# Editing a nanobody against a ribonuclease P protein

The target is the ribonuclease P protein component from Chloroflexota: MRRELRLRRPQDFQRLRREGRVYRRPGLLLSIAPNDLSHNRYGIIVGKRIGNAVQRNRLRRQLRAVLTTFHPQLEPGLDMVWIVQKPLKGQPYPVIVRTVNDLLLQAGLVDGTVIP

The starting binder is a nanobody, numbered sequentially along its chain: QVQLAESGGGLVQPGGSLRLSCSASGGSVEFYKRGWYRQAPGKQRELVASIGYYGSSNTNYADSVKGRFTISRDNVEKRVYLEMNNLKPEDTAVYYCNARRGSSEYWGQGTQVTVSS

Modelled complex:
């Protein structure tokens, strides 16, 4: 995922925590707020309770790969924070893809298009 | 794609009131800033009122309508309203609703408001 598409500043994560609209599925939370940019930004949170550093880094990489696949389908102008929960740990890649798709559907950001 | 449709326009006497409504379809509009614009013949389209996205309470009004017009939104029904009171002949225009997010912008087709004695 390109560096410019990453949400990285602590104040941006704090803003999403305070102002973001939250959507929930087992294993994953999504917080969304508009930005004033010409592109979307994606933040990923994997807390220490989820696993060791290797397990957390693997989850981050898997989730980034999934979000990269969805990125071209999404209209610009949103900041998104994706928060991993314990039920996602150990799930196969297709389950992660489906969970992301379901949250995007709940938020009205995709129209139910089949995932590639 | 978001599709917007205005309603509630018409002919009214000076001092009268109208309530415009803007319906939205074709996607989630809760993350869009919403607004009402107007265009009189031979003039540029101008902002009348705007309201922030869901979770924001920010509203802005043109100086010429402050105290007379009120914008509001209903996120359940996906509607935006413009309540217009104490209407004046200079308020005569086609009124358009708008939705904006980042570089995306959508307009309705407009509704005519005519204020004439």
């Amino acid at each position: 995922m390109r560096r410019e598409l990453r949400l990285r500043r602590p104040q941006d994560f704090q803003r999403l925590r305070r102002e973001g609209r939250v959507y929930r599925r087992p294993g994953l939370l999504l917080s969304i707020a508009p930005n004033d940019l010409s592109h979307n930004r994606y933040g990923i949170i994997v807390g220490k309770r989820i696993g060791n550093a290797v397990q957390r880094n693997r989850l981050r990489r898997q989730l980034r790969a999934v979000l990269t696949t969805f990125h071209p389908q999404l209209e610009p102008g949103l900041d998104m924070v994706w928060i991993v929960q314990k039920p996602l740990k150990g799930q196969p890649y297709p389950v992660i893809v489906r969970t992301v798709n379901d949250l995007l559907l709940q938020a009205g950001l995709v129209d139910g298009t089949v995932i590639p | 794609q978001v599709q917007l449709a205005e309603s509630g326009g018409g002919l009214v006497q000076p001092g009268g009131s109208l309530r415009l409504s803007c319906s939205a379809s074709g996607g989630s509009v809760e993350f869009y800033k919403r607004g009402w614009y107007r265009q009189a013949p031979g003039k540029q389209r101008e902002l009348v009122a705007s309201i922030g996205y869901y979770g924001s309470s920010n509203t802005n009004y043109a100086d010429s309508v402050k105290g007379r017009f009120t914008i509001s939104r209903d996120n359940v029904e996906k509607r935006v309203y413009l309540e217009m009171n104490n209407l004046k002949p200079e308020d005569t225009a086609v009124y358009y609703c708008n939705a904006r997010r980042g570089s995306s912008e959508y307009w309705g087709q407009g509704t005519q408001v005519t204020v004439s004695s």

Every structure and binding outcome described here is computed, not measured.

## Tyr53→Arg

The predicted interface after Tyr53→Arg is less stable than that of the starting design, our first reference. Tyr53, in the binder's CDR2 loop, rests against target Pro34, whereas the arginine mutant cannot be placed reliably on the target. Aromatic rings pack well against proline, and a flexible, charged chain is probably a poor substitute. Tyrosine stays.

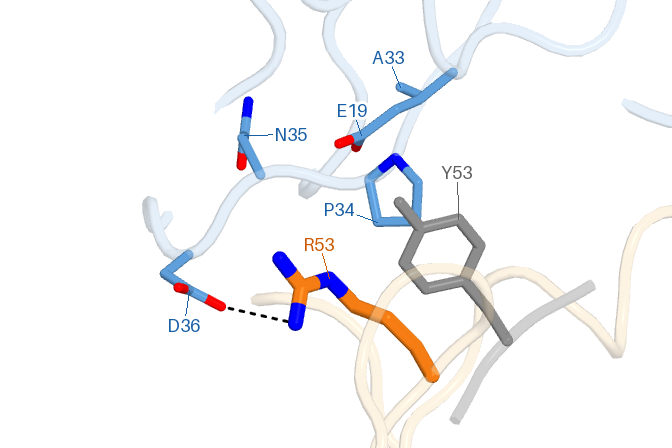
Tyr53→Arg near target Ala33, Pro34 and Asp36, with the old side chain gray, the new one orange and target residues blue. Each close-up shows one of several predicted models, with close polar atoms joined by dashes; the description keeps to bonds found in a majority of the models.

## Ser104→Gly

The Ser104→Gly mutant is predicted to bind about as strongly as the reference. Ser104, in CDR3, only grazes target Glu75 and Pro76, and glycine makes no lasting contact. Elsewhere, binder Phe31 reaches target Leu109, and binder Ser103 forms a backbone hydrogen bond with target Leu37. The serine side chain seems to contribute little, and the reference is unchanged.

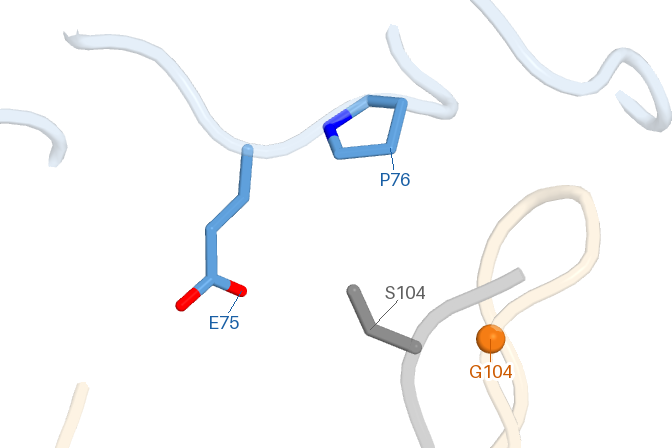
Ser104→Gly beside target Glu75 and Pro76.

## Phe31→Gln

Relative to the reference, Phe31→Gln makes the nanobody a poorer predicted binder. Phe31, in CDR1, lies against target Arg21, Tyr23, Ile32, Pro34 and Leu78, a largely nonpolar patch on the target's strands. With glutamine, no dependable binding arrangement emerges. A polar amide presumably cannot cover this patch as a flat, hydrophobic ring does, and Phe31 is retained.

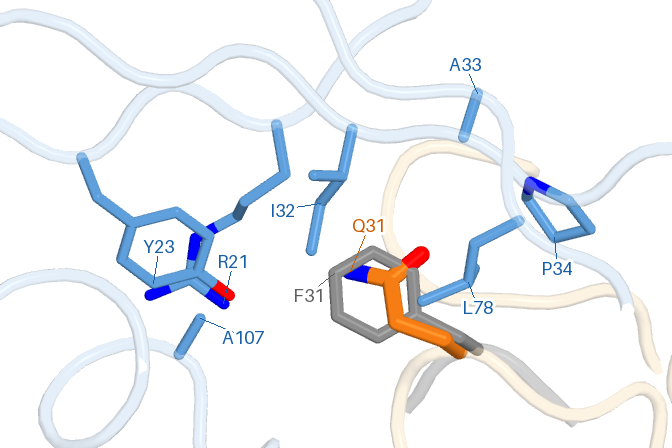
Phe31→Gln among target Arg21, Tyr23, Ile32, Pro34 and Leu78.

## Gly27→Arg

The computed effect of Gly27→Arg on binding is positive. Glycine at this CDR1 position has no consistent contact, while arginine reaches Gly108 in a target loop. Binder Tyr53 also gains a hydrogen bond to the backbone of target Glu19, and binder Glu30 loses one to target Tyr23. The long side chain plausibly extends the interface onto unused surface. This mutant becomes the reference.

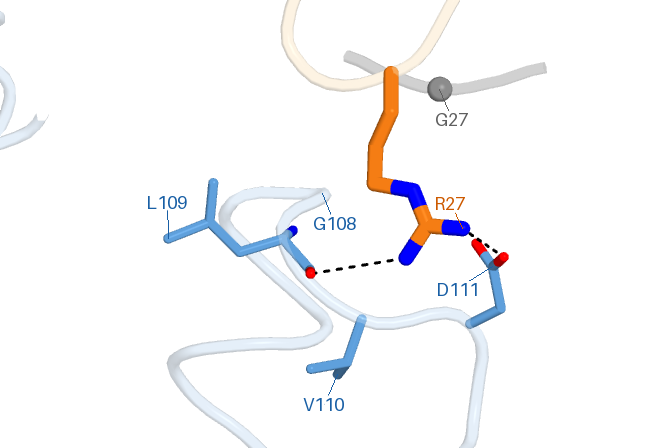
Gly27→Arg beside the target stretch from Gly108 to Asp111.

## Arg27→Asp

Arg27→Asp is strongly detrimental to predicted binding. Arginine leans on target Gly108, but with aspartate the complex has no well-defined geometry. The edit both shortens the side chain and reverses its charge, so repulsion from nearby target Asp111 and Glu75 is a reasonable explanation. Arg27 stays.

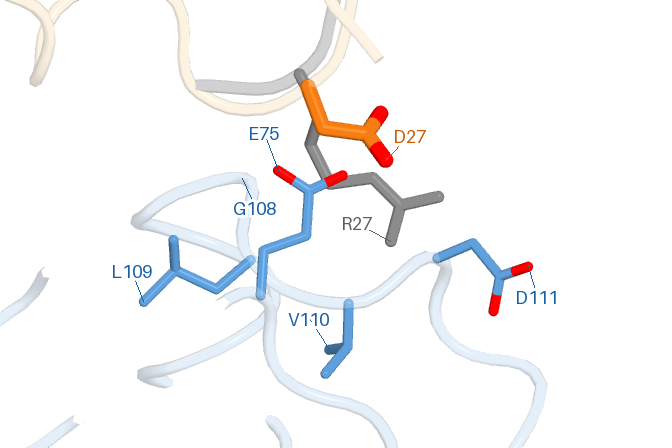
Arg27→Asp with target Glu75, Gly108 and Asp111.

## Tyr53→Phe

Tyr53→Phe yields a binder expected to grip the target more firmly than the reference. Tyrosine hydrogen-bonds to the backbone of target Glu19 and touches Pro34. Phenylalanine gives up that bond but contacts both Ala33 and Pro34. Without its hydroxyl, the ring may settle better onto these nonpolar residues, which would be worth more than the hydrogen bond. Phe53 is carried forward.

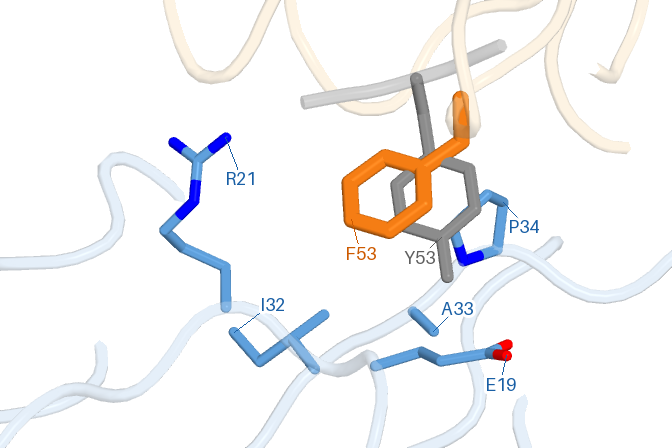
Tyr53→Phe near target Glu19, Ala33 and Pro34.

## Ser28→Thr

After Ser28→Thr, the modelled interface is less stable. Ser28, in CDR1, skims target Ala107, Gly108 and Leu109. Threonine presses on Gly108, and binder Arg27 gains a salt bridge to target Asp111. These added contacts do not explain the decline, though a branched side chain may fit awkwardly so close to the target backbone. Serine is kept.

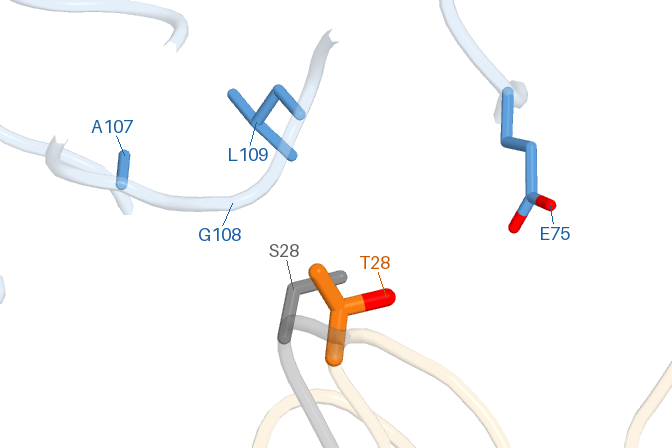
Ser28→Thr beside target Ala107, Gly108 and Leu109.

## Ser28→Arg

The Ser28→Arg mutant is predicted to bind far less strongly than the reference. Serine's light contact with target residues 107 to 109 gives way to a complex with no trustworthy placement. Together with the threonine result, this suggests that there is little room here, and target Arg21 may also repel the new charge. Ser28 remains.

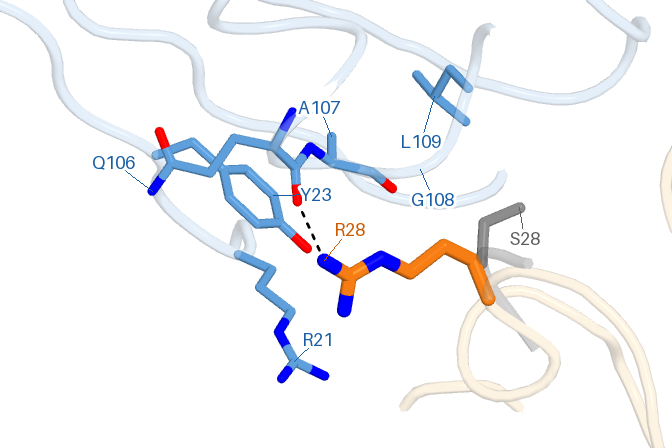
Ser28→Arg with target Arg21, Tyr23, Ala107, Gly108 and Leu109.

## Arg27→His

Arg27→His makes the nanobody a poorer predicted binder than the reference. Arginine now lies along target Gly108, Val110 and Asp111 and hydrogen-bonds to the Val110 backbone. Histidine keeps Gly108 and forms a hydrogen bond to Asp111, but loses Val110. Being shorter and mostly uncharged, it probably complements this loop less fully, so arginine is retained.

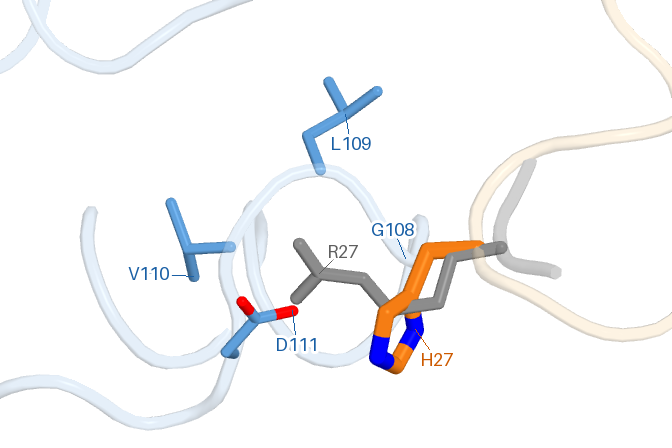
Arg27→His against target Gly108, Val110 and Asp111.

## Arg101→Asp

The computed effect of Arg101→Asp is strongly negative. Arg101, in CDR3, forms a salt bridge with target Glu75, hydrogen-bonds to the Pro76 backbone and lies across Gly77 and Leu78. The aspartate mutant finds no convincing way to sit on the target. It would bring a negative charge toward Glu75 and remove the nonpolar stem that covers Leu78, and either could be responsible. The reference stands.

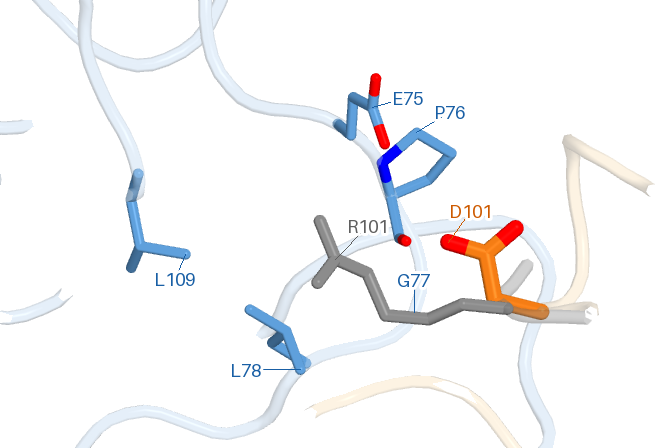
Arg101→Asp, laid onto the earlier design's pose, near target Glu75, Pro76, Gly77 and Leu78.

## Tyr54→Leu

Tyr54→Leu is favorable for predicted binding. Both side chains at this CDR2 position rest on Glu19 in a target helix, so the contact changes lie elsewhere. The backbone of binder Gln1 gains a hydrogen bond to target Glu75, and binder Arg101 reaches target Pro34. Binder Arg27 trades its contacts with target Val110 for a salt bridge to Asp111. The smaller leucine may let the whole nanobody seat itself a little differently. This mutant is the new reference.

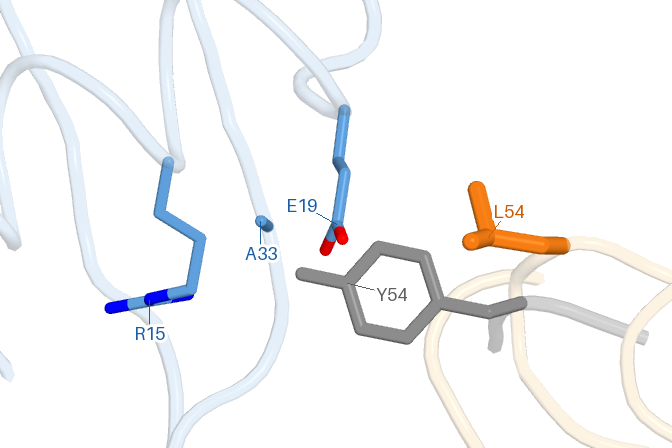
Tyr54→Leu near target Arg15, Glu19 and Ala33.

## Glu30→Asp

Glu30→Asp yields a binder expected to hold the target about as firmly as the reference. Glu30, in CDR1, by now only brushes target Arg21, Tyr23 and Ala107. Aspartate forms a salt bridge with Arg21, and binder Arg27 gains a hydrogen bond to the backbone of target Gln73. An exposed charge pair often gains little over contact with water, which may be why the result is level. The edit is not adopted.

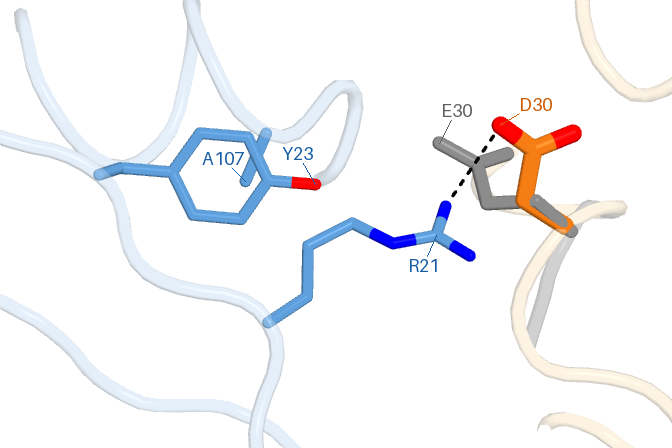
Glu30→Asp facing target Arg21, Tyr23 and Ala107.

## Phe53→Thr

The modelled interface after Phe53→Thr is much less stable. Phenylalanine spans target Arg21, Ala33 and Pro34, while threonine reaches only Pro34. Binder Leu54 picks up target Arg21 and binder Phe31 picks up Leu109, but the binder's Gln1 loses target Glu75 and its Arg101 loses Pro34. A small, polar side chain apparently leaves too much of the patch uncovered. Phe53 stays.

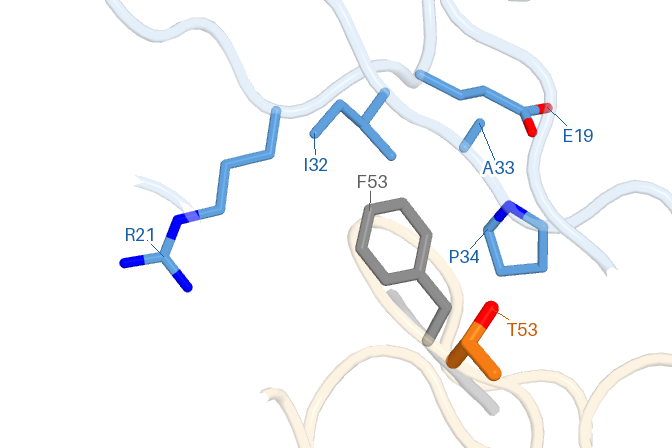
Phe53→Thr with target Arg21, Ala33 and Pro34.

## Glu30→Tyr

The Glu30→Tyr mutant is predicted to bind much more weakly than the reference. Where glutamate makes only glancing contact, tyrosine lies against target Arg21 and hydrogen-bonds to it. However, binder Phe53 loses its own contact with Arg21, binder Gln1 loses target Glu75, and binder Arg101 loses target Pro34. The bulky ring seems to win a local interaction at the expense of the wider fit, and it is discarded.

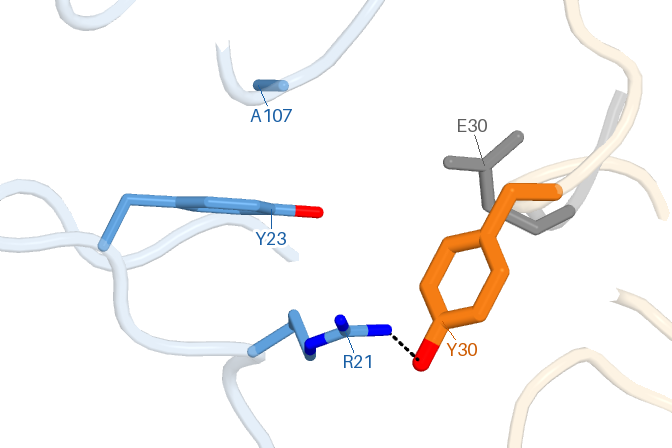
Glu30→Tyr beside target Arg21, Tyr23 and Ala107.

## Phe31→Tyr

Compared with the reference, Phe31→Tyr gives a poorer predicted binder. The ring still touches target Arg21, Ile32 and Leu78, but its packing against Tyr23 becomes a hydrogen bond. Binder Arg27 gains target Leu109, while the binder's Gln1 and Arg101 again lose target Glu75 and Pro34, respectively. As with glutamine, a polar group seems unwelcome in this patch, even when it finds a partner. Phenylalanine is kept.

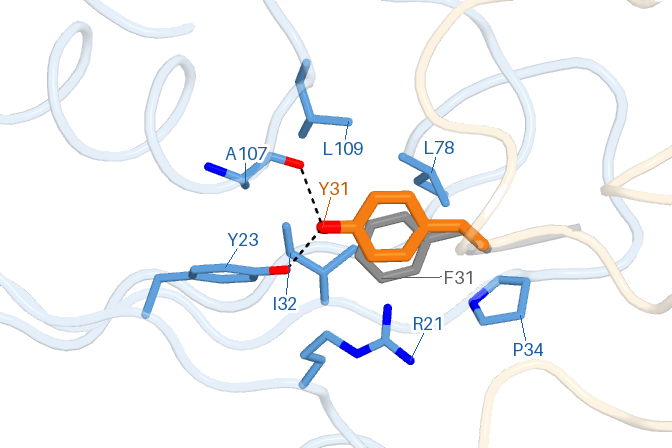
Phe31→Tyr among target Arg21, Tyr23, Ile32 and Leu78.

## Gly102→Trp

The computed effect of Gly102→Trp is sharply negative. Gly102, in CDR3, makes a backbone-to-backbone hydrogen bond with target Asn35. Tryptophan loses this bond and lies against target Leu37, Ser38 and Pro76. Binder Arg101 comes away from target Pro34 and Gly77, and binder Gln1 from Glu75, although binder Arg27 regains target Gly108 and the Val110 backbone. The large ring probably pushes CDR3 out of its close fit. The reference is unchanged.

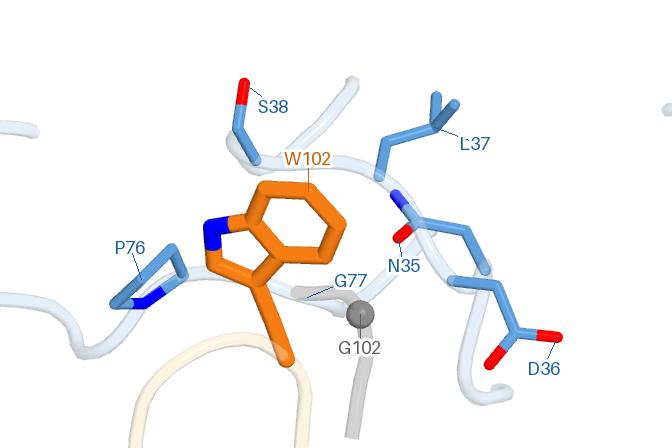
Gly102→Trp near target Asn35, Leu37, Ser38 and Pro76.

## Glu30→Gly, Arg101→Leu and Gly102→Ala

Made together, Glu30→Gly, Arg101→Leu and Gly102→Ala are favorable for predicted binding. Gly30 replaces glutamate's faint contacts with a hydrogen bond from its backbone to target Arg21. Leu101 keeps arginine's packing on target Gly77 and Leu78, but loses Pro34 and the hydrogen bonds to the Glu75 and Pro76 backbone. Ala102 exchanges glycine's bond to target Asn35 for contact with Pro76.

Elsewhere, binder Arg27 gains a hydrogen bond to the target Gln73 backbone and packing against Asp111, and binder Phe31 reaches target Leu109. The binder's Gln1 loses target Glu75, and its Ser103 loses Ser38.

No edit here is tested alone, so none can take the credit. The result does suggest that position 101 can do without a positive charge, at least in this combination. All three edits enter the reference.

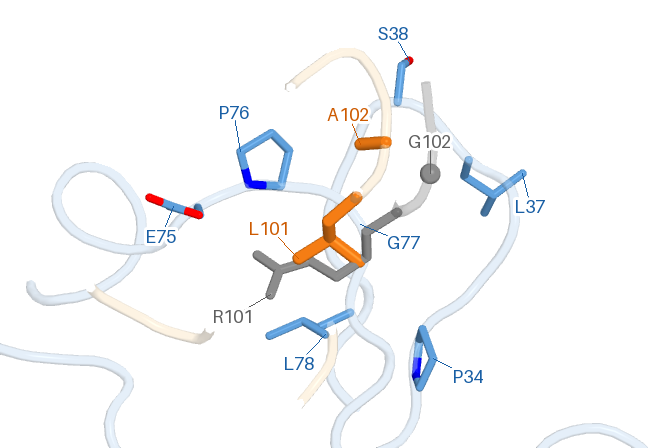
Arg101→Leu and Gly102→Ala near target Pro34, Glu75, Pro76, Gly77 and Leu78.

## Phe53→Val

Phe53→Val yields a binder expected to grip the target less firmly than the reference. Valine keeps the contact with target Pro34 but cannot reach Arg21 or Ala33 as phenylalanine does. Since valine is also nonpolar, hydrophobicity alone appears insufficient, and the breadth of the ring probably matters. Phe53 is retained.

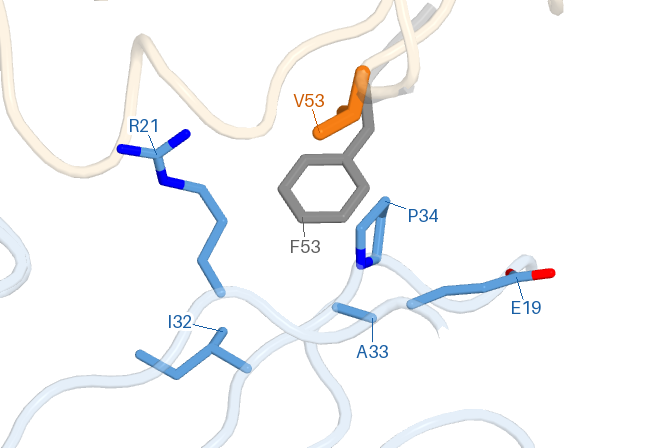
Phe53→Val with target Arg21, Ala33 and Pro34.

## The final design

The best design carries Gly27→Arg, Glu30→Gly, Tyr53→Phe, Tyr54→Leu, Arg101→Leu and Gly102→Ala. It is predicted to bind far better than the starting nanobody, and its interface is modelled with confidence.

Its sequence is: QVQLAESGGGLVQPGGSLRLSCSASGRSVGFYKRGWYRQAPGKQRELVASIGFLGSSNTNYADSVKGRFTISRDNVEKRVYLEMNNLKPEDTAVYYCNARLASSEYWGQGTQVTVSS

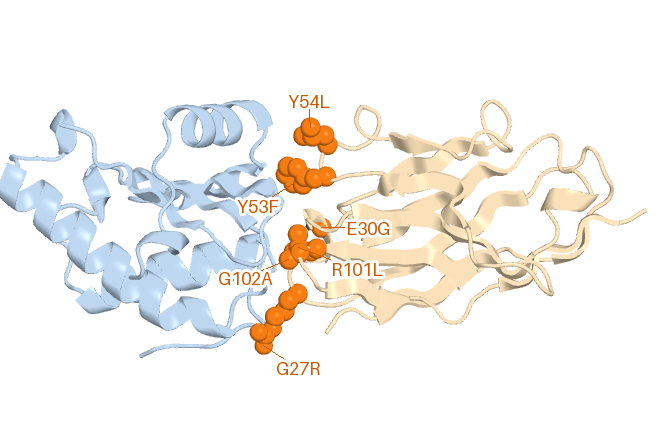
The whole final complex, with the target pale blue, the binder pale orange and the side chains that differ from the start as orange spheres.

## What this target wants from a binder

The predictions favor two plain aromatic rings on the target's strands. Binder Phe31 covers target Tyr23, Ile32, Leu78 and neighboring Leu109, while binder Phe53 covers target Arg21, Ala33 and Pro34. Every smaller or more polar alternative tried at these positions fares worse, including tyrosine.

Around this core, they favor a long, positive side chain at binder position 27, where arginine pairs with target Asp111 and reaches the Gln73 backbone. Leucine is preferred to tyrosine at position 54, against target Glu19. Binder Tyr32 hydrogen-bonds to target Glu75, though its importance is untested.

Compact residues appear to suit the places where the chains approach closely. Binder Ser28 and Gly30 use their backbones to bond with target Gly108 and Arg21. In CDR3, Leu101 covers target Gly77 and Leu78 and Ala102 meets Pro76, although these two are supported only in combination with Gly30.

The predictions disfavor aspartate at binder positions 27 and 101, both near acidic target residues, and bulky side chains at 28, 30 and 102. An added hydrogen bond or salt bridge is no guarantee of better predicted binding, so each new contact should be weighed against the packing it may disturb.